# Nanobody mutations at the interface with an AIG2-like protein

The starting design was a 119-residue nanobody (VHH) that sat against its target using CDR2, CDR3 and several framework residues. The target was a gamma-glutamylcyclotransferase AIG2-like domain-containing protein from Flavobacteriaceae.

Target sequence: MPHLFTYGTLQDPYIQQQVFGRSLEGSPDVLNGFRISPEKIMGRYLVAEETNSTEDRIEGVVYELEQNELTKADQYEGAAYKKKKVGLKSGKTAWVYIRA

Starting nanobody: QLQLVESGGGLVQPGGSLRLSCEASGSVDSINAGAWYRQAPGKQRELVAWISRSGNALYADSVKGRFTISRDNAKNTVYLQMNSLRPEDTAIYYCAAQVLTSGKLRFHWGKGTPVTVSS

A model of the two together, with the target as the first chain:
Amino acid sequence: MPHLFTYGTLQDPYIQQQVFGRSLEGSPDVLNGFRISPEKIMGRYLVAEETNSTEDRIEGVVYELEQNELTKADQYEGAAYKKKKVGLKSGKTAWVYIRA
Amino acid sequence: QLQLVESGGGLVQPGGSLRLSCEASGSVDSINAGAWYRQAPGKQRELVAWISRSGNALYADSVKGRFTISRDNAKNTVYLQMNSLRPEDTAIYYCAAQVLTSGKLRFHWGKGTPVTVSS
């Protein structure tokens, strides 16, 4: 399965239960070359943006998902986000949600 | 044995303030994400505030601008500063945290601390 790197409320097990029907076990990881945008989506939600700066990074959590669970994550994040495939500090390849 | 212990709840008048604390004790490598939930009688438990490992915070609309979540990693503690309290804030407040132990994140709930906002 696919890996999903998270930096917001998808890390919340209560949200995970609502979205996936289960709580997930994840591992801490780092996404280099990205930052959390100073501008939130709709003034409320965190969003990552790619800067390609060696000084920027996001600390987050990576989860292994089933393919159908990745589809459920897409539905939860909605049209304000899109997925991008990235390399993490651990060497894992994962999806991350960024501004659409 | 890991425990999340809430403190700081109580009875307060409308417009007042309380500061909740949630300390993680036991075999804790670190707290990754922390949160406060609340549950009023007859209602579903709801997320009040969430804070990332790096300190990025999110809030429910009903508390935004009045509540502030913060953390002290040296003390393994998460805080909720509650200002301008209203009767509708009356609930049992639960701390929740993702705790890192042996390379794995696991979620824990506190037992809850009651907050009553009433004249």

Residues are numbered sequentially along each chain, not by an antibody scheme. All structures and binding effects described here were computed, and none was tested experimentally.

In CDR2, W50 lay against target G8 and Q11, N56 against target L46, and L58 against target Y45 and L46, while R53 formed a salt bridge with target E59. In CDR3, Q98 hydrogen-bonded to target Y63 and the Q11 backbone, L105 met target P28 and V61, and F107 rested on target P13.

Framework residues Y37 and W109 both contacted target Y14, and Y37 also hydrogen-bonded to target D12. Binder D61 formed a salt bridge with target R44, and binder K64 bonded to the backbone of target G43. Each mutant was compared with the best design up to that point, called the reference.

## 1. N56D

N56D performed about the same as the reference in silico and was not kept. Aspartate at this CDR2 position leaned on target L46 just as asparagine had. The two are similar in shape, which suggests that this contact was indifferent to the added negative charge.

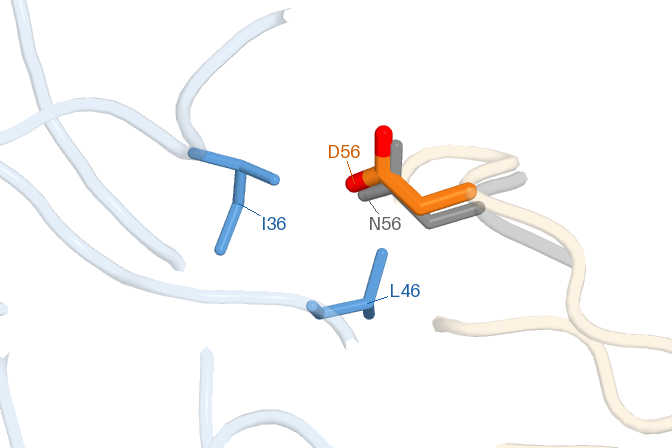
N56D beside target I36 and L46, with the old side chain in gray, the new one in orange and target residues in blue. In every panel, a dashed line is a polar contact in that particular model; the discussion ignores those that don't recur across predictions.

## 2. A33S+W50Y+F107M

The mutant A33S+W50Y+F107M underperformed the reference by a wide margin in silico. Previously, A33 in CDR1 had grazed target Q11, W50 had covered target G8 and Q11, and F107 had met target P13. The mutant could not be placed reliably on the target. Changing both aromatic side chains may have cost packing surface, but this mutant did not separate the three effects.

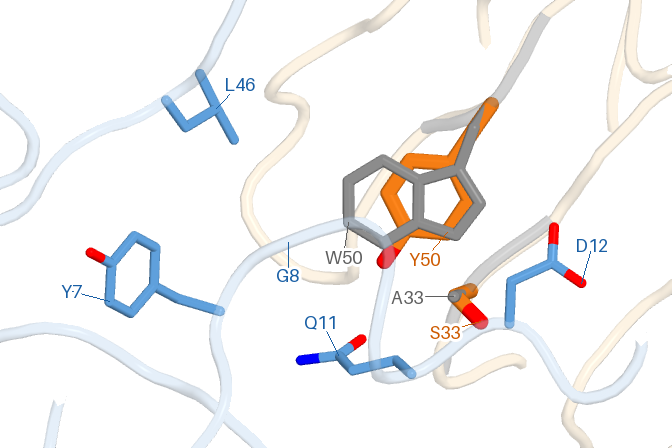
W50Y and A33S laid onto the reference pose, near target Y7, G8, Q11 and D12.

## 3. F107M

On its own, F107M underperformed in silico. The CDR3 phenylalanine had rested on P13 in a target helix, and with methionine no dependable binding mode emerged. Aromatic rings often stack well against proline, so a flexible chain may have been a poor substitute despite being hydrophobic.

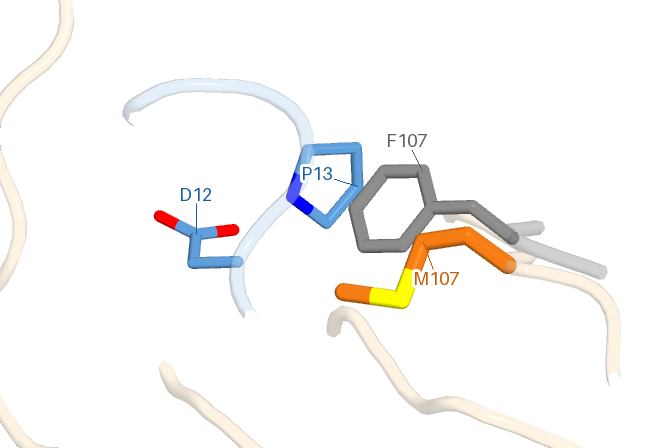
F107M next to target D12 and P13.

## 4. L58F

L58F outperformed the starting design in silico and became the reference. Leucine at this CDR2 position had contacted target Y45 and L46, whereas phenylalanine contacted T9, R44 and Y45. Nearby, binder N56 reached target I36, the backbone of binder A57 hydrogen-bonded to target K40, and binder D61 added packing against target R44. The broader ring probably helped seat this stretch of the nanobody along the target loop.

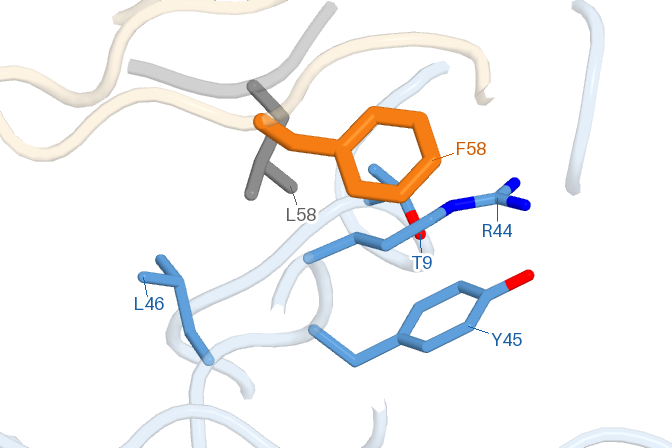
L58F among target T9, R44, Y45 and L46.

## 5. F58N

With F58N, the design underperformed heavily in silico. The ring that had spanned target T9, R44 and Y45 was gone, and the nanobody's placement became uncertain. Taken with the leucine result, this suggests that position 58 benefited from a large nonpolar surface, which a small amide cannot supply.

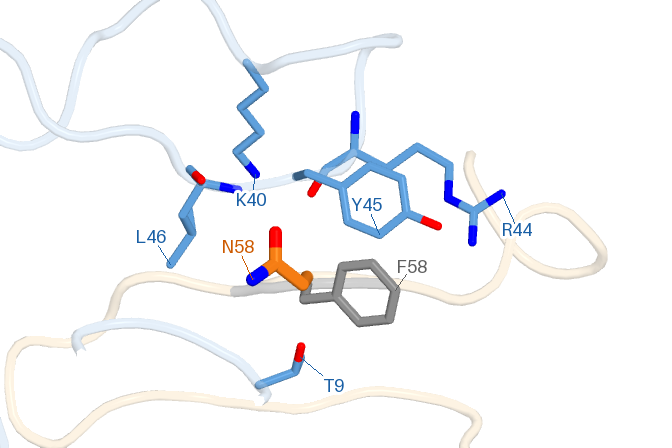
F58N overlaid on the reference pose, with target T9, K40, R44, Y45 and L46.

## 6. Q98G

Q98G outperformed the reference in silico and was carried forward alongside L58F. The CDR3 glutamine had hydrogen-bonded to target Y63 and the Q11 backbone, while glycine made no lasting contact. Elsewhere, binder S54 gained a hydrogen bond to target E59, and binder L105 lost touch with target P28.

These contacts do not readily explain the gain. Glutamine may have been an awkward fit despite its bonds, so that removing it let the nanobody settle differently.

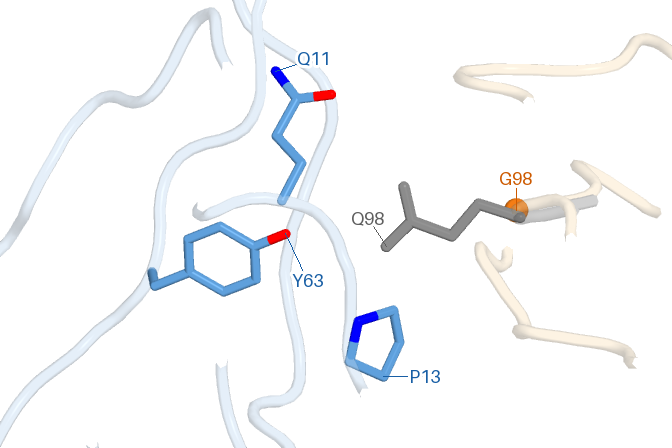
Q98G near target Q11, P13 and Y63.

## 7. L105V

The CDR3 mutation L105V underperformed markedly in silico. Leucine had lain against V61 in a target strand. Valine lost that contact and instead formed a backbone-to-backbone hydrogen bond with target G26, while binder R106 gained a salt bridge to target E25. The shorter side chain probably could not reach V61, and the new polar contacts apparently did not compensate.

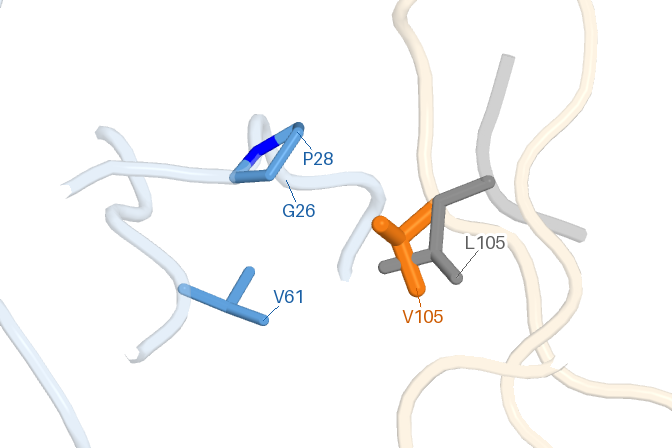
L105V with target G26, P28 and V61.

## 8. S52T

S52T underperformed the reference by a large margin in silico. Serine in CDR2 had only brushed target Y7, yet the threonine mutant had no well-defined position on the target. So faint a contact explains little, though there may have been no room for a branched side chain.

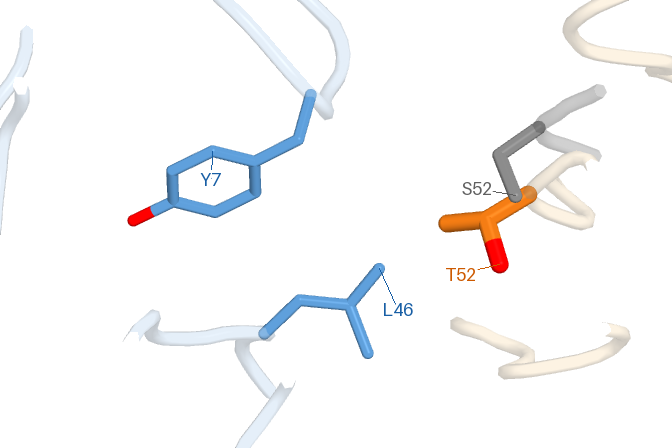
S52T beside target Y7 and L46.

## 9. R53S

The R53S mutant strongly underperformed in silico. Arginine in CDR2 had formed a salt bridge with target E59, which serine scarcely reached. The neighboring hydrogen bond from binder S54 to E59 disappeared too. In this background, the mutation seems to have released CDR2's hold on the carboxylate.

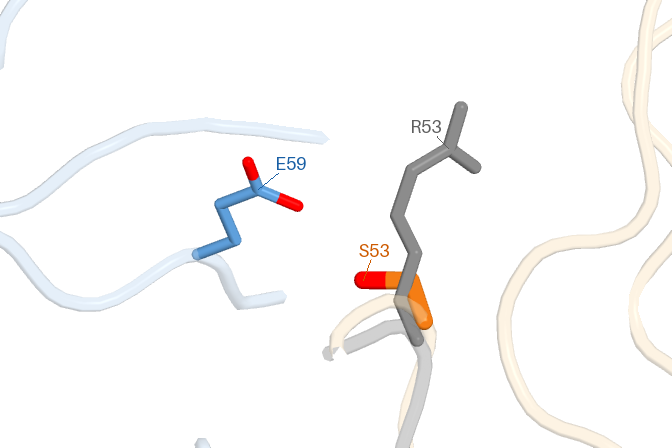
R53S and target E59.

## 10. N56S

N56S underperformed in silico. Asparagine had spanned target I36 and L46, but serine retained only L46, and the bond between binder S54 and target E59 was also lost. Since aspartate had been tolerated in the starting design, side-chain size may have mattered more than charge here.

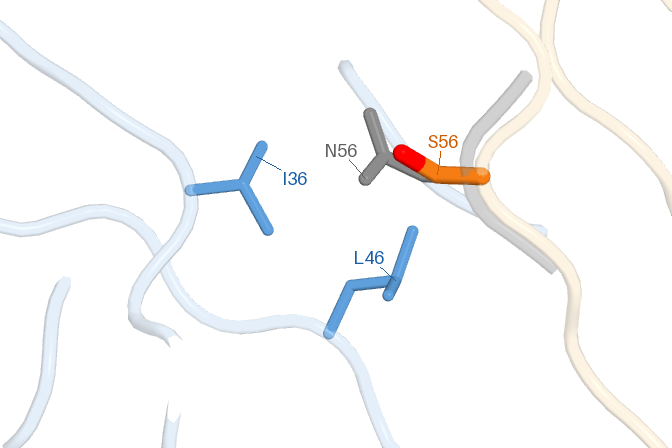
N56S near target I36 and L46.

## 11. W50K

After W50K, the design underperformed severely in silico. The CDR2 tryptophan had covered target G8, T9 and Q11, and the lysine mutant gave no trustworthy arrangement of the complex. Glycine leaves the target backbone accessible to a flat ring, and a narrow, charged lysine probably could not cover it in the same way.

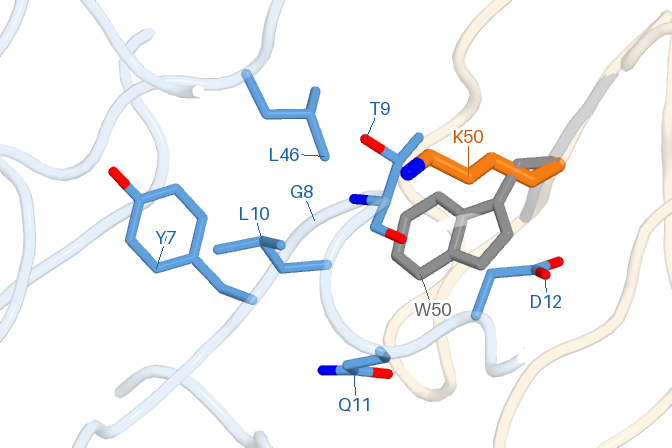
W50K superimposed on the reference pose, beside target Y7 through D12 and L46.

## 12. A33N+N56S+L105V

Together, A33N+N56S+L105V greatly underperformed the reference in silico. Binder A33 had lightly touched target Q11, N56 had met target I36 and L46, and L105 had met target V61. The new contacts could not be assigned with confidence. N56S and L105V had each been unfavorable alone and could account for the result, leaving the effect of A33N unknown.

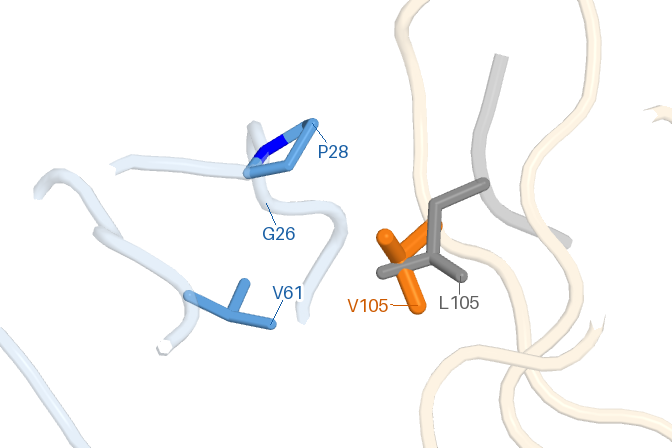
L105V from this triple mutant, with target G26, P28 and V61.

## 13. G34M+N56S+L105V

G34M+N56S+L105V underperformed sharply in silico, and its binding mode was unresolved. G34 in CDR1 had made no steady target contact, while the other two mutations shortened side chains that had reached target I36, L46 and V61. Methionine added considerable bulk, but its effect could not be separated from those of its two unfavorable partners.

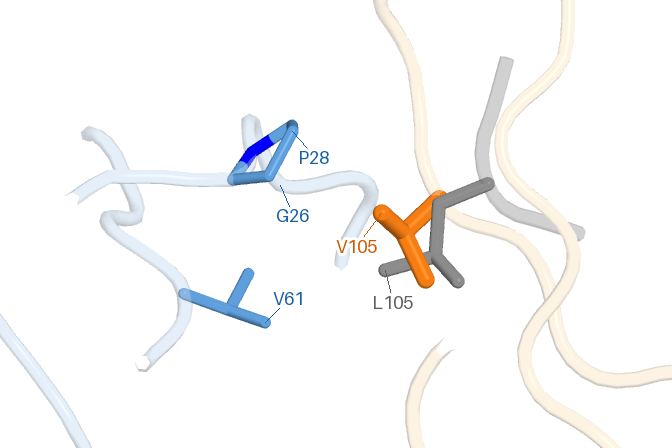
The L105V site of this mutant near target G26, P28 and V61.

## 14. W50L+N56S+L105V

The combination W50L+N56S+L105V underperformed by a wide margin in silico. It reduced the side chains facing three target patches: G8, T9 and Q11; I36 and L46; and V61. No reliable complex resulted. Leucine kept position 50 hydrophobic without tryptophan's flat face, although its own share of the loss was not isolated.

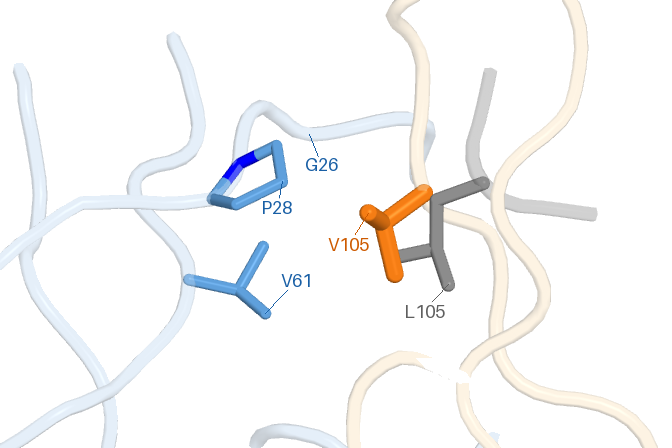
Target G26, P28 and V61 around the L105V mutation.

## 15. S52T+G98N+L105V

With S52T+G98N+L105V, the nanobody underperformed heavily in silico. In the reference, S52 had skimmed target Y7, G98 had lacked a stable partner, and L105 had contacted target V61. The mutant's orientation was too uncertain to show what replaced these contacts. S52T and L105V had each caused a large drop alone, so little could be inferred about G98N.

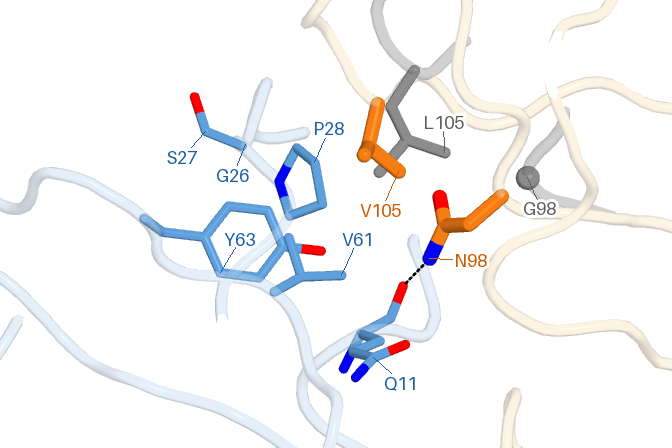
L105V and G98N with target Q11, G26, P28, V61 and Y63.

## 16. S52Y+S54N+F107R

S52Y+S54N+F107R greatly underperformed in silico and could not be positioned with confidence. It put a bulky ring where serine had grazed target Y7, altered the hydrogen-bond partner of target E59, and replaced the ring on target P13 with a charged chain. Earlier mutants had shown positions 52 and 107 to be sensitive, but any of the three mutations could have contributed.

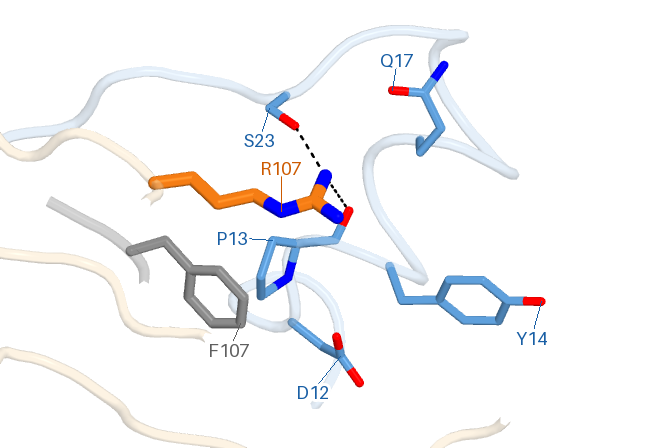
F107R near target D12, P13, Y14, Q17 and S23.

## 17. A33N+R53S+G98N

A33N+R53S+G98N outperformed the reference in silico, and all three mutations were kept. Where alanine had hardly touched target Q11, N33 lay against it and formed a hydrogen bond. S53 hydrogen-bonded to target E59 in place of arginine's salt bridge. Unlike glycine, N98 engaged the target, bonding to the Q11 backbone and contacting P13. The backbone of binder Y59 also gained a hydrogen bond to target R44, and binder L105 regained target P28.

R53S had been strongly unfavorable alone, so its effect appeared to depend on context. The asparagines may have seated the nanobody so that serine could reach E59, with N98 fitting more easily than the longer glutamine. The gain could not be credited to any one mutation.

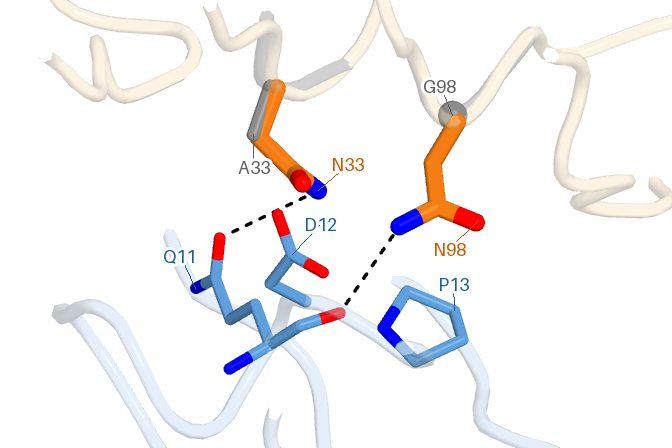
A33N and G98N beside target Q11, D12 and P13.

## The resulting design and what the target favors

The best design overall carried A33N+R53S+L58F+Q98N relative to the start. It far outperformed the starting nanobody in silico, and its interface was predicted with confidence.

Final nanobody: QLQLVESGGGLVQPGGSLRLSCEASGSVDSINNGAWYRQAPGKQRELVAWISSSGNAFYADSVKGRFTISRDNAKNTVYLQMNSLRPEDTAIYYCAANVLTSGKLRFHWGKGTPVTVSS

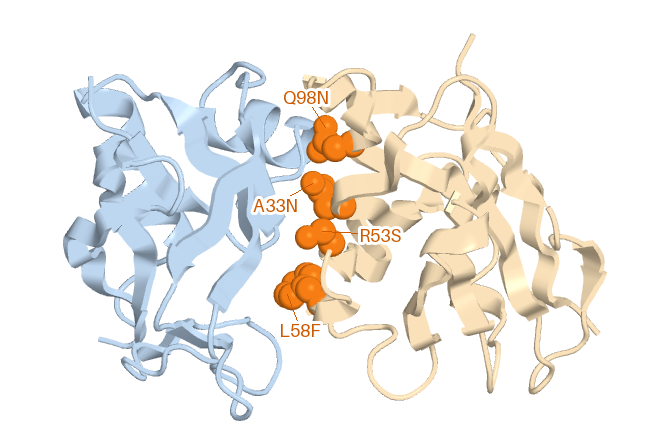
The whole final complex, with the target in pale blue, the binder in pale orange and side chains that differ from the start as orange spheres.

The predictions favored aromatic side chains at three binder positions: W50 over target G8, T9 and Q11; F58 against target T9, R44 and Y45; and F107 on target P13. They also favored leucine's reach at 105 toward target P28 and V61, and an asparagine-sized residue at 56 against target I36 and L46.

The preferred polar contacts came as a set: asparagines at 33 and 98 bonding to target Q11, with serines at 53 and 54 bonding to target E59. Framework Y37 and W109 engaged the target's D12 and Y14 patch, and D61 and K64 engaged its G43 and R44 loop, although alternatives at these four positions were never tried.

The predictions argued against replacing the aromatic rings with flexible or small polar side chains, shortening residues 56 or 105, enlarging S52, or introducing R53S without its accompanying mutations.